# A nanobody against a Ramlibacter surface antigen domain-containing protein

The starting design is a nanobody (VHH) that sits across helices, strands and a loop of its target, a surface antigen domain-containing protein from Ramlibacter. All structures and binding outcomes here are computational predictions, with no assay behind them.

Target sequence, possibly a single domain: MQPLAWTLLAGLGVACPLAWSQGVRSAQDTPLAMFDDEDIRLMQGAIQQALDSGQRVEWRNDKTRSRGTATPSPAATENCRNLAVENRHKSKVGNMKYQFCKVDGTWKAVS

Starting design: EVQLVESGGGLVQAGGSLRLSCVASGIDLENKALAWYRQPPGNERDWVATIFLVSKYYADSVKGRFTVSRDNAKNTLYLQMNSLEPEDTATYYCWDQTNRIWGQGTLVTVSS

This is the structural model for those sequences.
């Protein structure tokens, strides 16, 4: 049984029940926080592929109703690429922007 | 073997601050989707904050009071908690979302 979240003010007696069922509660307006481990692996794979190829990569997980894109674009510095990441979980959309630079053969987010 | 070990919990009065640490071994935290969750007594685990690369996200209940950060050189995830309220009382867990690994938790008690 979930406890009711309460707010009691002296003289007002207001009770505000907040309850979430079983398990772990995540903020629903943040697709990344709602992703399961397969979603995260798919997203990270798409990011790596987009950085390596310089081309847009999509991914999709129908089990969780999650998907996203990684869209690279040129950065001012030749060993760097800009990356726009769009994530979707059900009806929620989140956008992230990064700059990656290749350091010792590995793409690292610098901003 | 991959382990996440939280520390920094304790008893603090309302309005106070604490900094939680989560030290990883067996895995580098750089480029992982990492989160803090908290489990109030008798409740489910609630999401608190997520960090991925340079992006940071917070539950509405902690925005402006809590800050998540990562120190890659120390392989440590942090949660700076300011302006603590009694409702912040919980066991706090770090979560490696990529590898599905929980830490063992650190208890934070905020007294009024």
């Amino acid at each position: 049984m979930q406890p009711l979240a309460w707010t009691l003010l002296a003289g007002l007696g207001v009770a505000c029940p907040l309850a979430w069922s079983q398990g772990v509660r995540s903020a629903q307006d943040t697709p990344l926080a709602m992703f399961d481990d397969e979603d995260i692996r798919l997203m990270q794979g798409a990011i790596q592929q987009a950085l390596d190829s310089g081309q847009r990569v999509e991914w999709r997980n129908d089990k969780t109703r999650s998907r996203g894109t990684a869209t690279p674009s040129p950065a001012a510095t030749e060993n760097c690429r800009n990356l726009a990441v769009e994530n979707r979980h059900k009806s929620k959309v989140g956008n992230m922007k990064y700059q990656f630079c290749k350091v010792d053969g590995t793409w690292k987010a610098v901003s | 073997e991959v382990q996440l070990v939280e520390s920094g919990g304790g008893l603090v009065q309302a309005g106070g601050s604490l900094r939680l640490s989560c030290v990883a071994s067996g895995i580098d935290l750089e480029n992982k989707a990492l989160a803090w969750y908290r489990q109030p007594p008798g409740n489910e685990r609630d999401w608190v904050a997520t960090i991925f690369l340079v992006s940071k996200y917070y539950a509405d209940s902690v925005k402006g009071r809590f800050t998540v950060s990562r120190d890659n050189a120390k392989n440590t995830l942090y949660l700076q908690m300011n302006s603590l309220e009694p409702e912040d009382t919980a066991t706090y867990y770090c979560w490696d979302q990529t590898n599905r690994i929980w830490g063992q938790g650190t208890l934070v008690t905020v007294s009024s």

Numbering is sequential along each chain, without an antibody scheme. In CDR2, Phe52 rests against target Leu32, Met43, Gln44 and Ile47, while Leu53, Val54 and Ser55 gather around target Tyr98. In CDR3, Gln97 hydrogen-bonds to the target backbone. CDR1 reaches target Ile40, Gln44 and Lys108, and framework residues, including Trp47, line the loop around target Arg25. Each mutant is built on, and compared with, the best design so far: the incumbent.

## Gln97Lys

Gln97Lys is predicted to be deleterious. Glutamine bonds to the backbone of target Leu32 and Phe35 and touches Ile40. In a shifted pose, lysine bonds to target Ala33 and Phe35 and leaves Ile40, apparently without enough compensation.

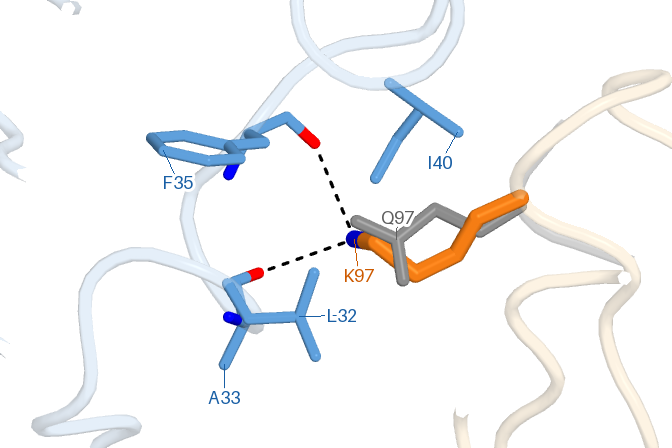
Gln97Lys near target Leu32, Ala33, Phe35 and Ile40, with the old binder overlaid on the new pose (old side chain gray, new orange, target blue). The close-ups each come from a single predicted structure, whose polar contacts are dashed; the discussion ignores those that don't recur across predictions.

## Phe52Ser and Tyr57Gln

With Phe52Ser and Tyr57Gln, predicted affinity decreases sharply, and the binder cannot be placed reliably. Both rings covered target Leu32, with Tyr57 also reaching Thr30 and Met96. Polar replacements probably sacrifice hydrophobic burial, though neither mutation is isolated.

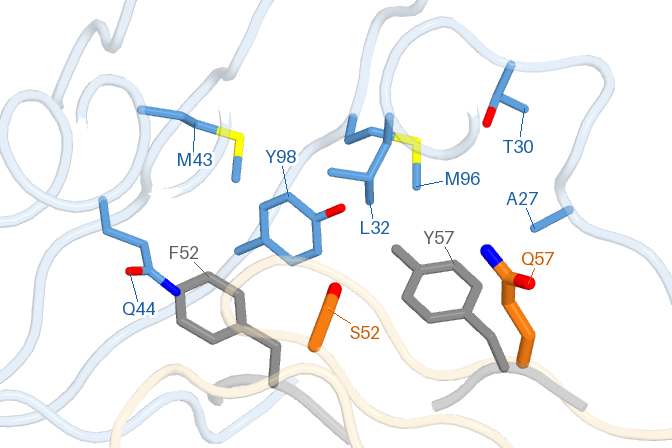
Phe52Ser and Tyr57Gln with target Thr30, Leu32, Met43 and Met96.

## Arg100Glu

The Arg100Glu mutant ranks worse. Arginine lay against target Asp37, so glutamate brings like charges together. The pose moves, and a new salt bridge to target Arg41 seems insufficient to offset the repulsion.

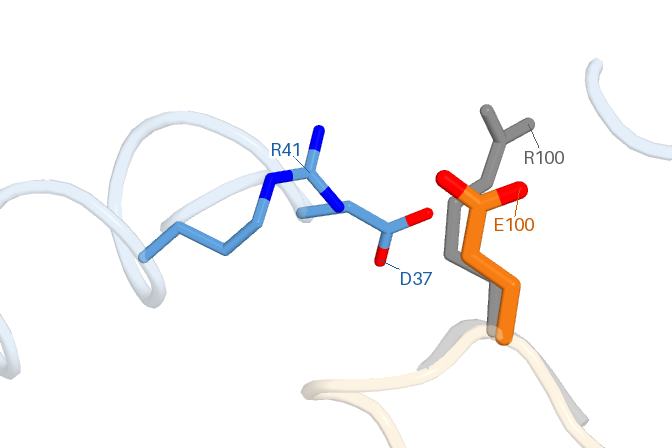
Arg100Glu with target Asp37 and Arg41.

## Asn31Asp and Leu53Tyr

Together, Asn31Asp and Leu53Tyr are predicted to be beneficial, and this mutant becomes the incumbent. Asp31 keeps the backbone hydrogen bond to target Gln44, and Tyr53 meets the same target residues as leucine: Tyr98, Phe100 and Ala109. A ring may suit that aromatic patch, but the unchanged contacts cannot assign credit.

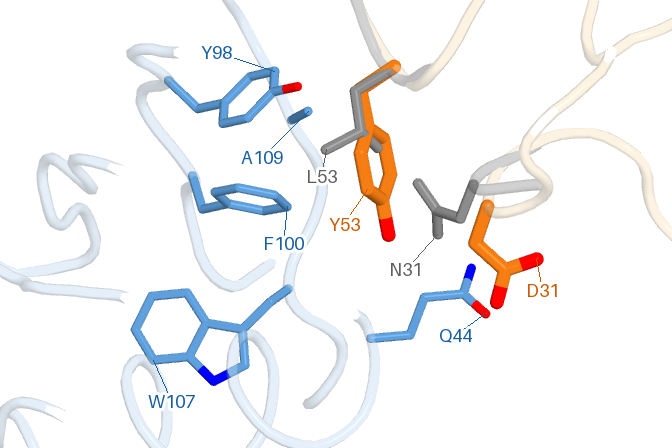
Asn31Asp and Leu53Tyr with target Gln44, Tyr98, Phe100 and Ala109.

## Asp31Gly, Ser55Asp and Gln97Ala

Combining Asp31Gly, Ser55Asp and Gln97Ala gives a much weaker expected binder. Gly31 retains its backbone bond. Asp55 still bonds to target Tyr98 but leaves Met96, which serine touched in the incumbent. Alanine cannot reproduce Gln97's hydrogen bonds, a plausible cost, and the pose shifts.

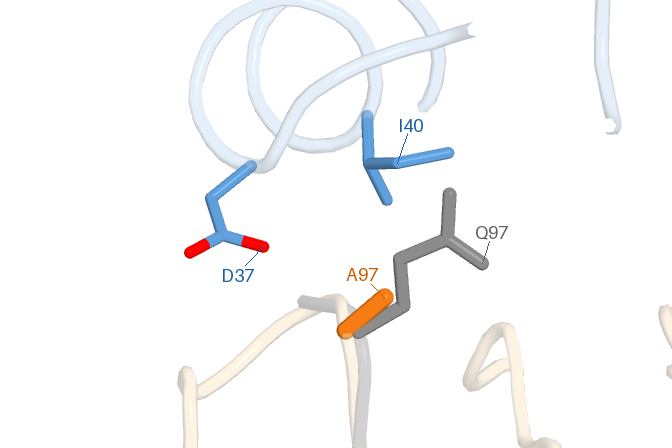
Gln97Ala near target Asp37 and Ile40, with the old binder overlaid on the new pose.

## Tyr53Lys and Thr98Ser

Tyr53Lys with Thr98Ser ranks far worse and yields no dependable pose. Lysine brings charge to the target's aromatic patch, while serine removes a methyl group from a residue touching target Ile40. Either could weaken nonpolar packing.

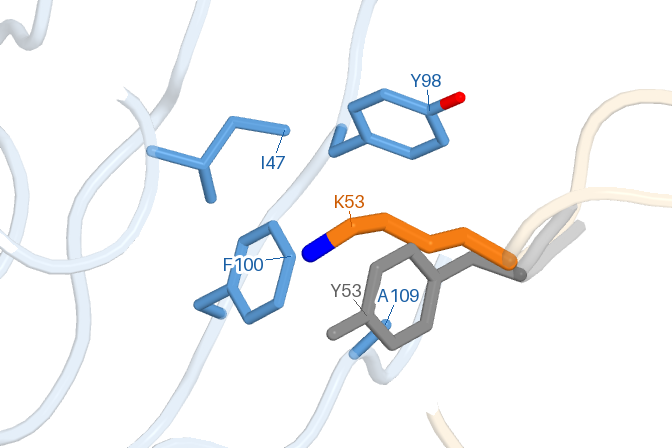
Tyr53Lys, overlaid on the incumbent's pose, near target Tyr98, Phe100 and Ala109.

## Val54Asn and Ser55Leu

Val54Asn plus Ser55Leu is predicted to be strongly deleterious, leaving the binding mode uncertain. Valine lay against target Tyr98 and Ser111. Leucine lacks the hydroxyl with which Ser55 can bond to target Tyr98, which may contribute.

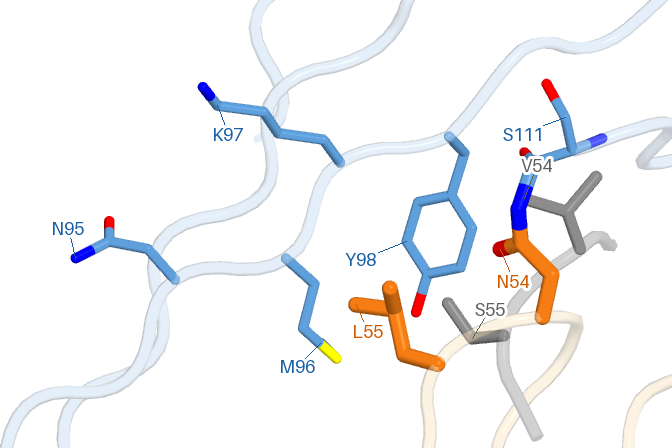
Val54Asn and Ser55Leu with target Met96, Tyr98 and Ser111.

## Asp31Leu, Val54Ile and Tyr57Arg

Predicted affinity decreases steeply with Asp31Leu, Val54Ile and Tyr57Arg, and no trustworthy pose emerges. Isoleucine is a conservative change, whereas leucine removes a charge near target Gln44 and arginine adds one by target Leu32 and Met96. Their effects cannot be separated.

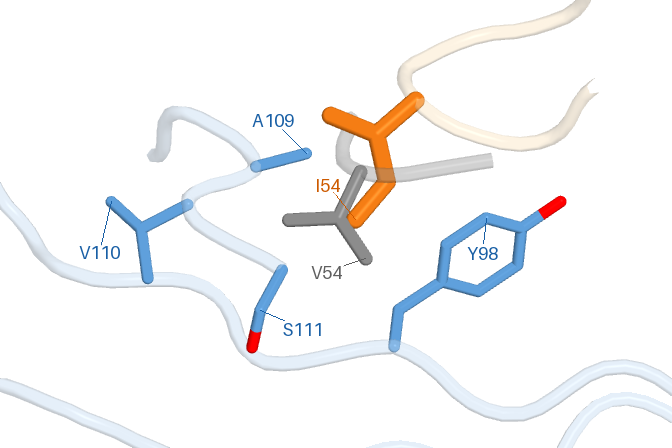
Val54Ile with target Tyr98, Ala109, Val110 and Ser111.

## Asp31Leu and Ala33Lys

The Asp31Leu and Ala33Lys mutant is expected to be a far weaker binder, and its placement is unresolved. Binder Ala33 sat against target Ile40, where a long, charged side chain may fit poorly. Asp31Leu could also be responsible.

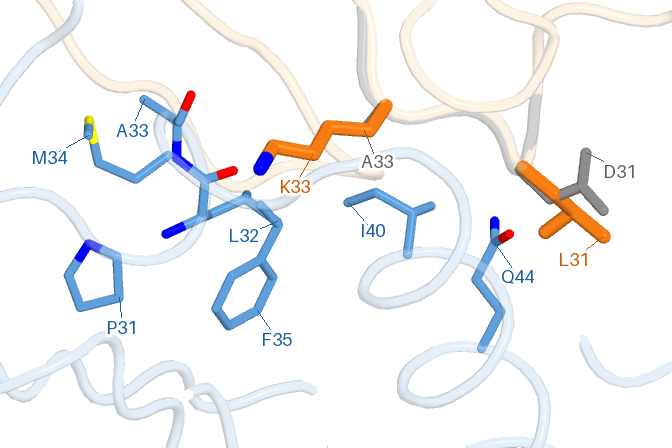
Asp31Leu and Ala33Lys, overlaid on the incumbent's pose, near target Ile40 and Gln44.

## Leu29Ile, Tyr53Leu and Gln97Lys

Leu29Ile, Tyr53Leu and Gln97Lys together rank much worse. Position 29 makes no consistent target contact either way. Leu53 keeps target Tyr98 but loses Phe100 and Ala109, and Lys97 replaces glutamine's backbone bonds with bonding to target Ala33. Both CDR2 and CDR3 appear less well anchored.

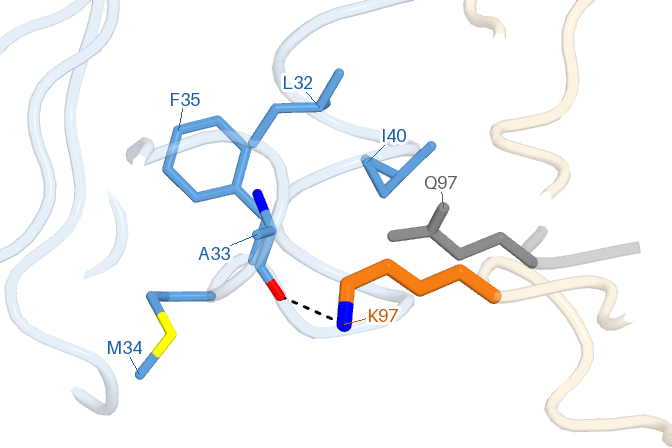
Gln97Lys with target Leu32, Ala33, Phe35 and Ile40.

## Tyr53Leu, Thr98Ile and Arg100Ser

Tyr53Leu, Thr98Ile and Arg100Ser bring a large decrease in predicted affinity. Leu53 keeps tyrosine's partners, and Ile98 stays on target Ile40 while adding a backbone bond to Arg41. Ser100 forfeits the incumbent's salt bridge to target Asp37, the clearest loss, though not a proven cause.

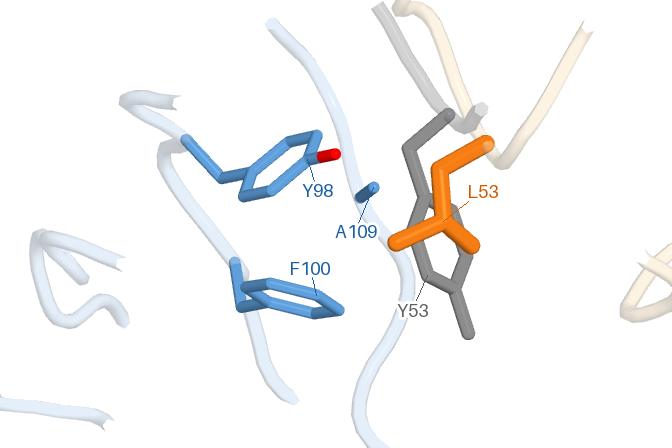
Tyr53Leu with target Tyr98, Phe100 and Ala109.

## Asp31Asn and Gln97Pro

Asp31Asn with Gln97Pro is predicted to be highly deleterious. Asn31 adds a bond to the backbone of target Trp107, but proline cannot donate hydrogen bonds and only grazes target Asp37. The binder repositions, and its Ala33 leaves target Ile40.

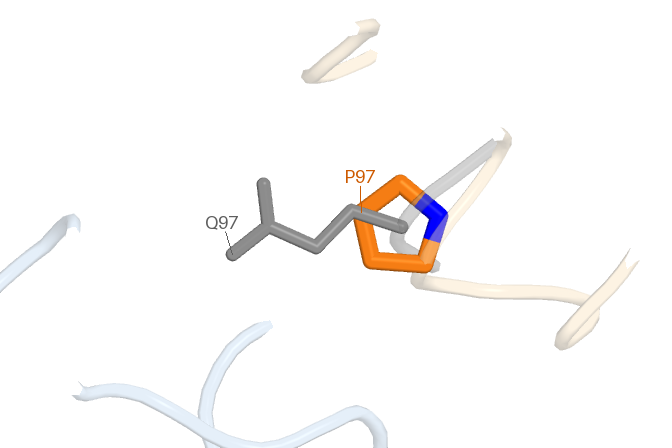
Gln97Pro, with the old binder overlaid on the new pose and no target residue near enough to draw.

## Thr50Val, Gln97Ile and Thr98His

The mutant carrying Thr50Val, Gln97Ile and Thr98His ranks far worse, with no credible docking arrangement. Thr50 touched target Leu32, and Thr98 touched target Ile40. Isoleucine cannot supply Gln97's side-chain hydrogen bonds, one possible explanation.

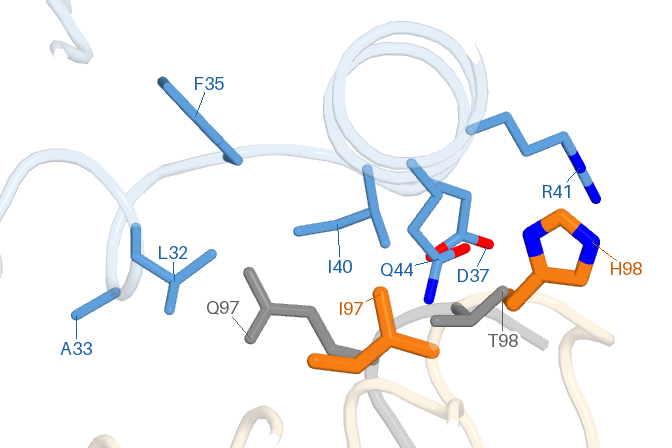
Gln97Ile and Thr98His with target Leu32, Phe35, Ile40 and Gln44.

## Val54Ser, Gln97Pro and Thr98Arg

Val54Ser, Gln97Pro and Thr98Arg make a much weaker expected binder. In an altered pose, Ser54 scarcely reaches target Tyr98 and Ser111, and Pro97 touches target Asp37 and Ile40 without hydrogen bonding. Arg98 trades target Ile40 for a bond to Gln44, apparently too little in return.

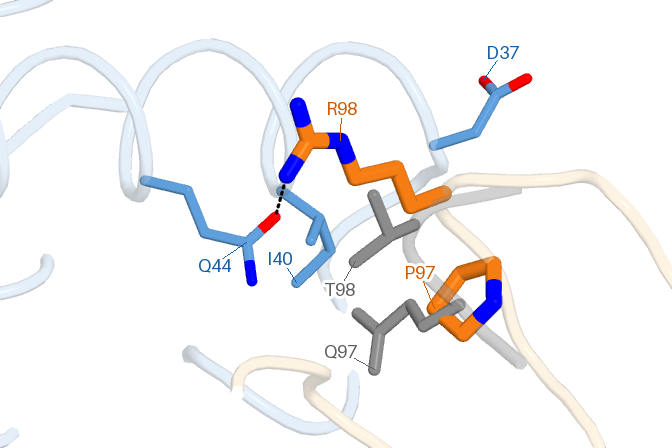
Gln97Pro and Thr98Arg near target Asp37, Ile40 and Gln44, with the old binder overlaid on the new pose.

## Val54Tyr

Predicted affinity increases with Val54Tyr, which joins the incumbent. Where valine touched target Tyr98 and Ser111, tyrosine lies along Ala109, Val110 and Ser111 and hydrogen-bonds to the Ala109 backbone. As the pose adjusts, Phe52 gains a backbone bond to target Tyr98. A broad ring with a polar tip seems to suit this strand.

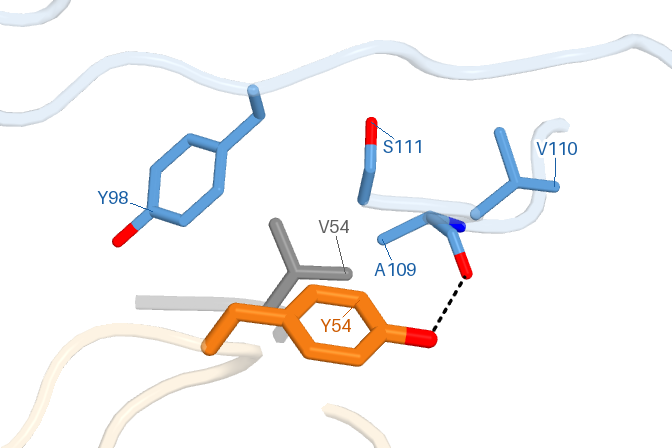
Val54Tyr with target Tyr98, Ala109, Val110 and Ser111.

## Tyr57Phe and Gln97Arg

Tyr57Phe and Gln97Arg jointly rank much worse. Phe57 keeps target Thr30 and Leu32 and adds Met96, while Arg97 preserves glutamine's contacts. The pose shifts and Thr98 leaves target Ile40, but these contacts hardly explain so large a drop.

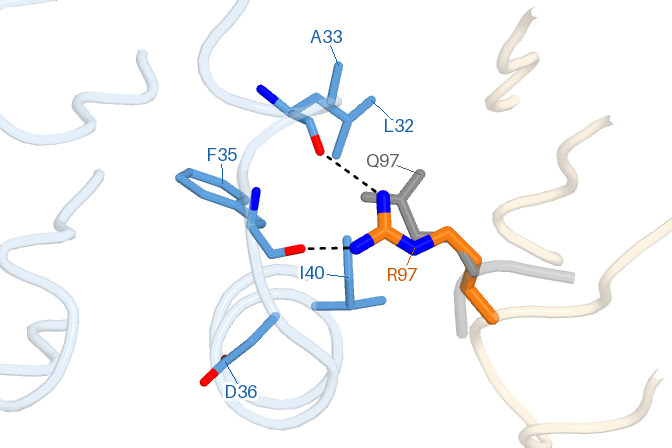
Gln97Arg with target Leu32, Phe35 and Ile40.

## Tyr53Lys

Alone, Tyr53Lys is predicted to be severely deleterious, and the pose becomes unreliable. This isolates position 53: a flexible, charged chain appears a poor substitute for a ring against target Tyr98, Phe100 and Ala109.

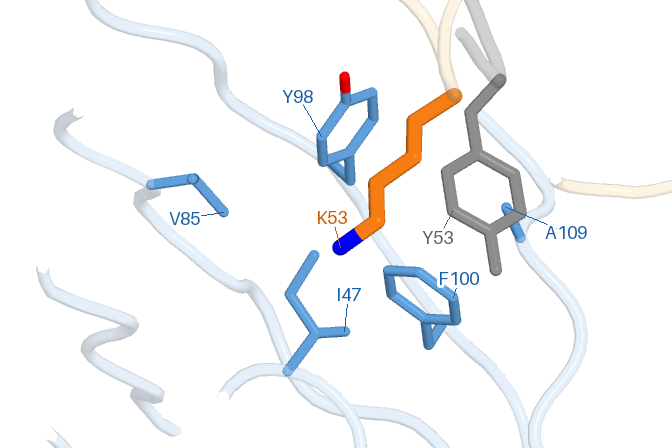
Tyr53Lys, overlaid on the incumbent's pose, near target Tyr98, Phe100 and Ala109.

## Ala33Val, Tyr57His and Gln97Arg

With Ala33Val, Tyr57His and Gln97Arg, the mutant is expected to be a stronger binder and becomes the incumbent. Val33 extends from target Ile40 to Gln44, while His57 keeps Thr30 but releases Leu32. In a shifted pose, Arg97 leaves target Leu32 and Ile40, retains the Phe35 backbone bond and forms a salt bridge with Asp37. That bridge was absent alongside Phe57, so arginine's value may depend on context; no mutation earns sole credit.

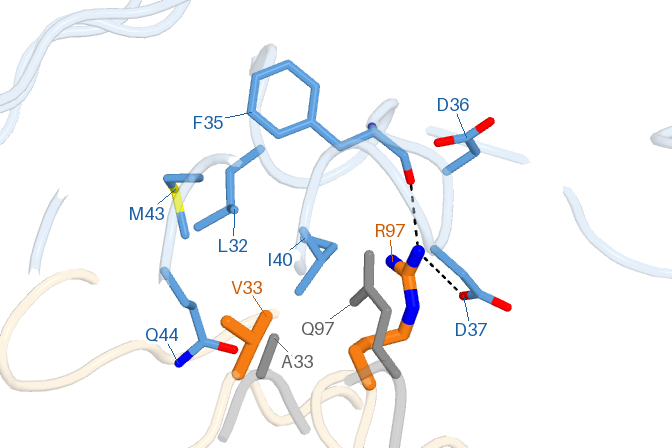
Ala33Val and Gln97Arg with target Phe35, Asp37, Ile40 and Gln44.

## The final design

The best design carries Asn31Asp, Ala33Val, Leu53Tyr, Val54Tyr, Tyr57His and Gln97Arg. It ranks far better than the start, with a confidently predicted interface.

Final sequence: EVQLVESGGGLVQAGGSLRLSCVASGIDLEDKVLAWYRQPPGNERDWVATIFYYSKHYADSVKGRFTVSRDNAKNTLYLQMNSLEPEDTATYYCWDRTNRIWGQGTLVTVSS

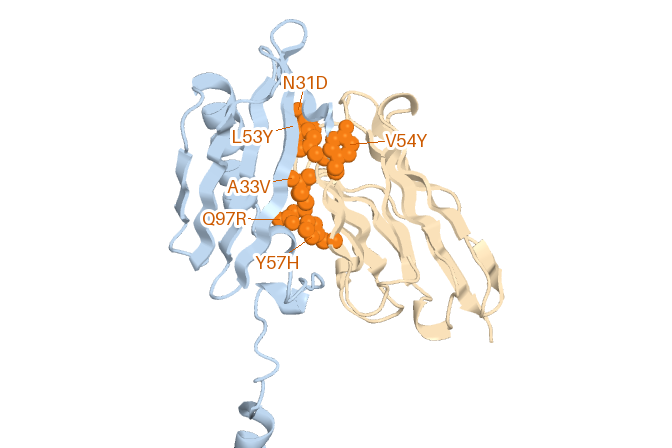
The final complex, with the target pale blue, the binder pale orange and side chains differing from the start as orange spheres.

## What this target wants

The predictions favor an aromatic CDR2: Phe52 against the target's hydrophobic helical residues, Tyr53 on target Tyr98 and Phe100, and Tyr54 along target Ala109 to Ser111. Beside them, the small, polar Ser55 bonds to target Tyr98.

In CDR3, they favor a donor at position 97 that reaches the target Phe35 backbone, and positive charge facing target Asp37, supplied by Arg100 and, in the final setting, Arg97. Elsewhere, the compact Val33 covers target Ile40, Glu30 pairs with target Lys108, and Trp47 lies on the target loop, though the last two were never varied.

The clearest mutations to avoid, each predicted deleterious alone, are lysine at 53 or 97 and glutamate at 100. Mutants that remove hydrogen bonding at 97 or the ring at 52 also rank far worse, although those mutations were only tried in combination.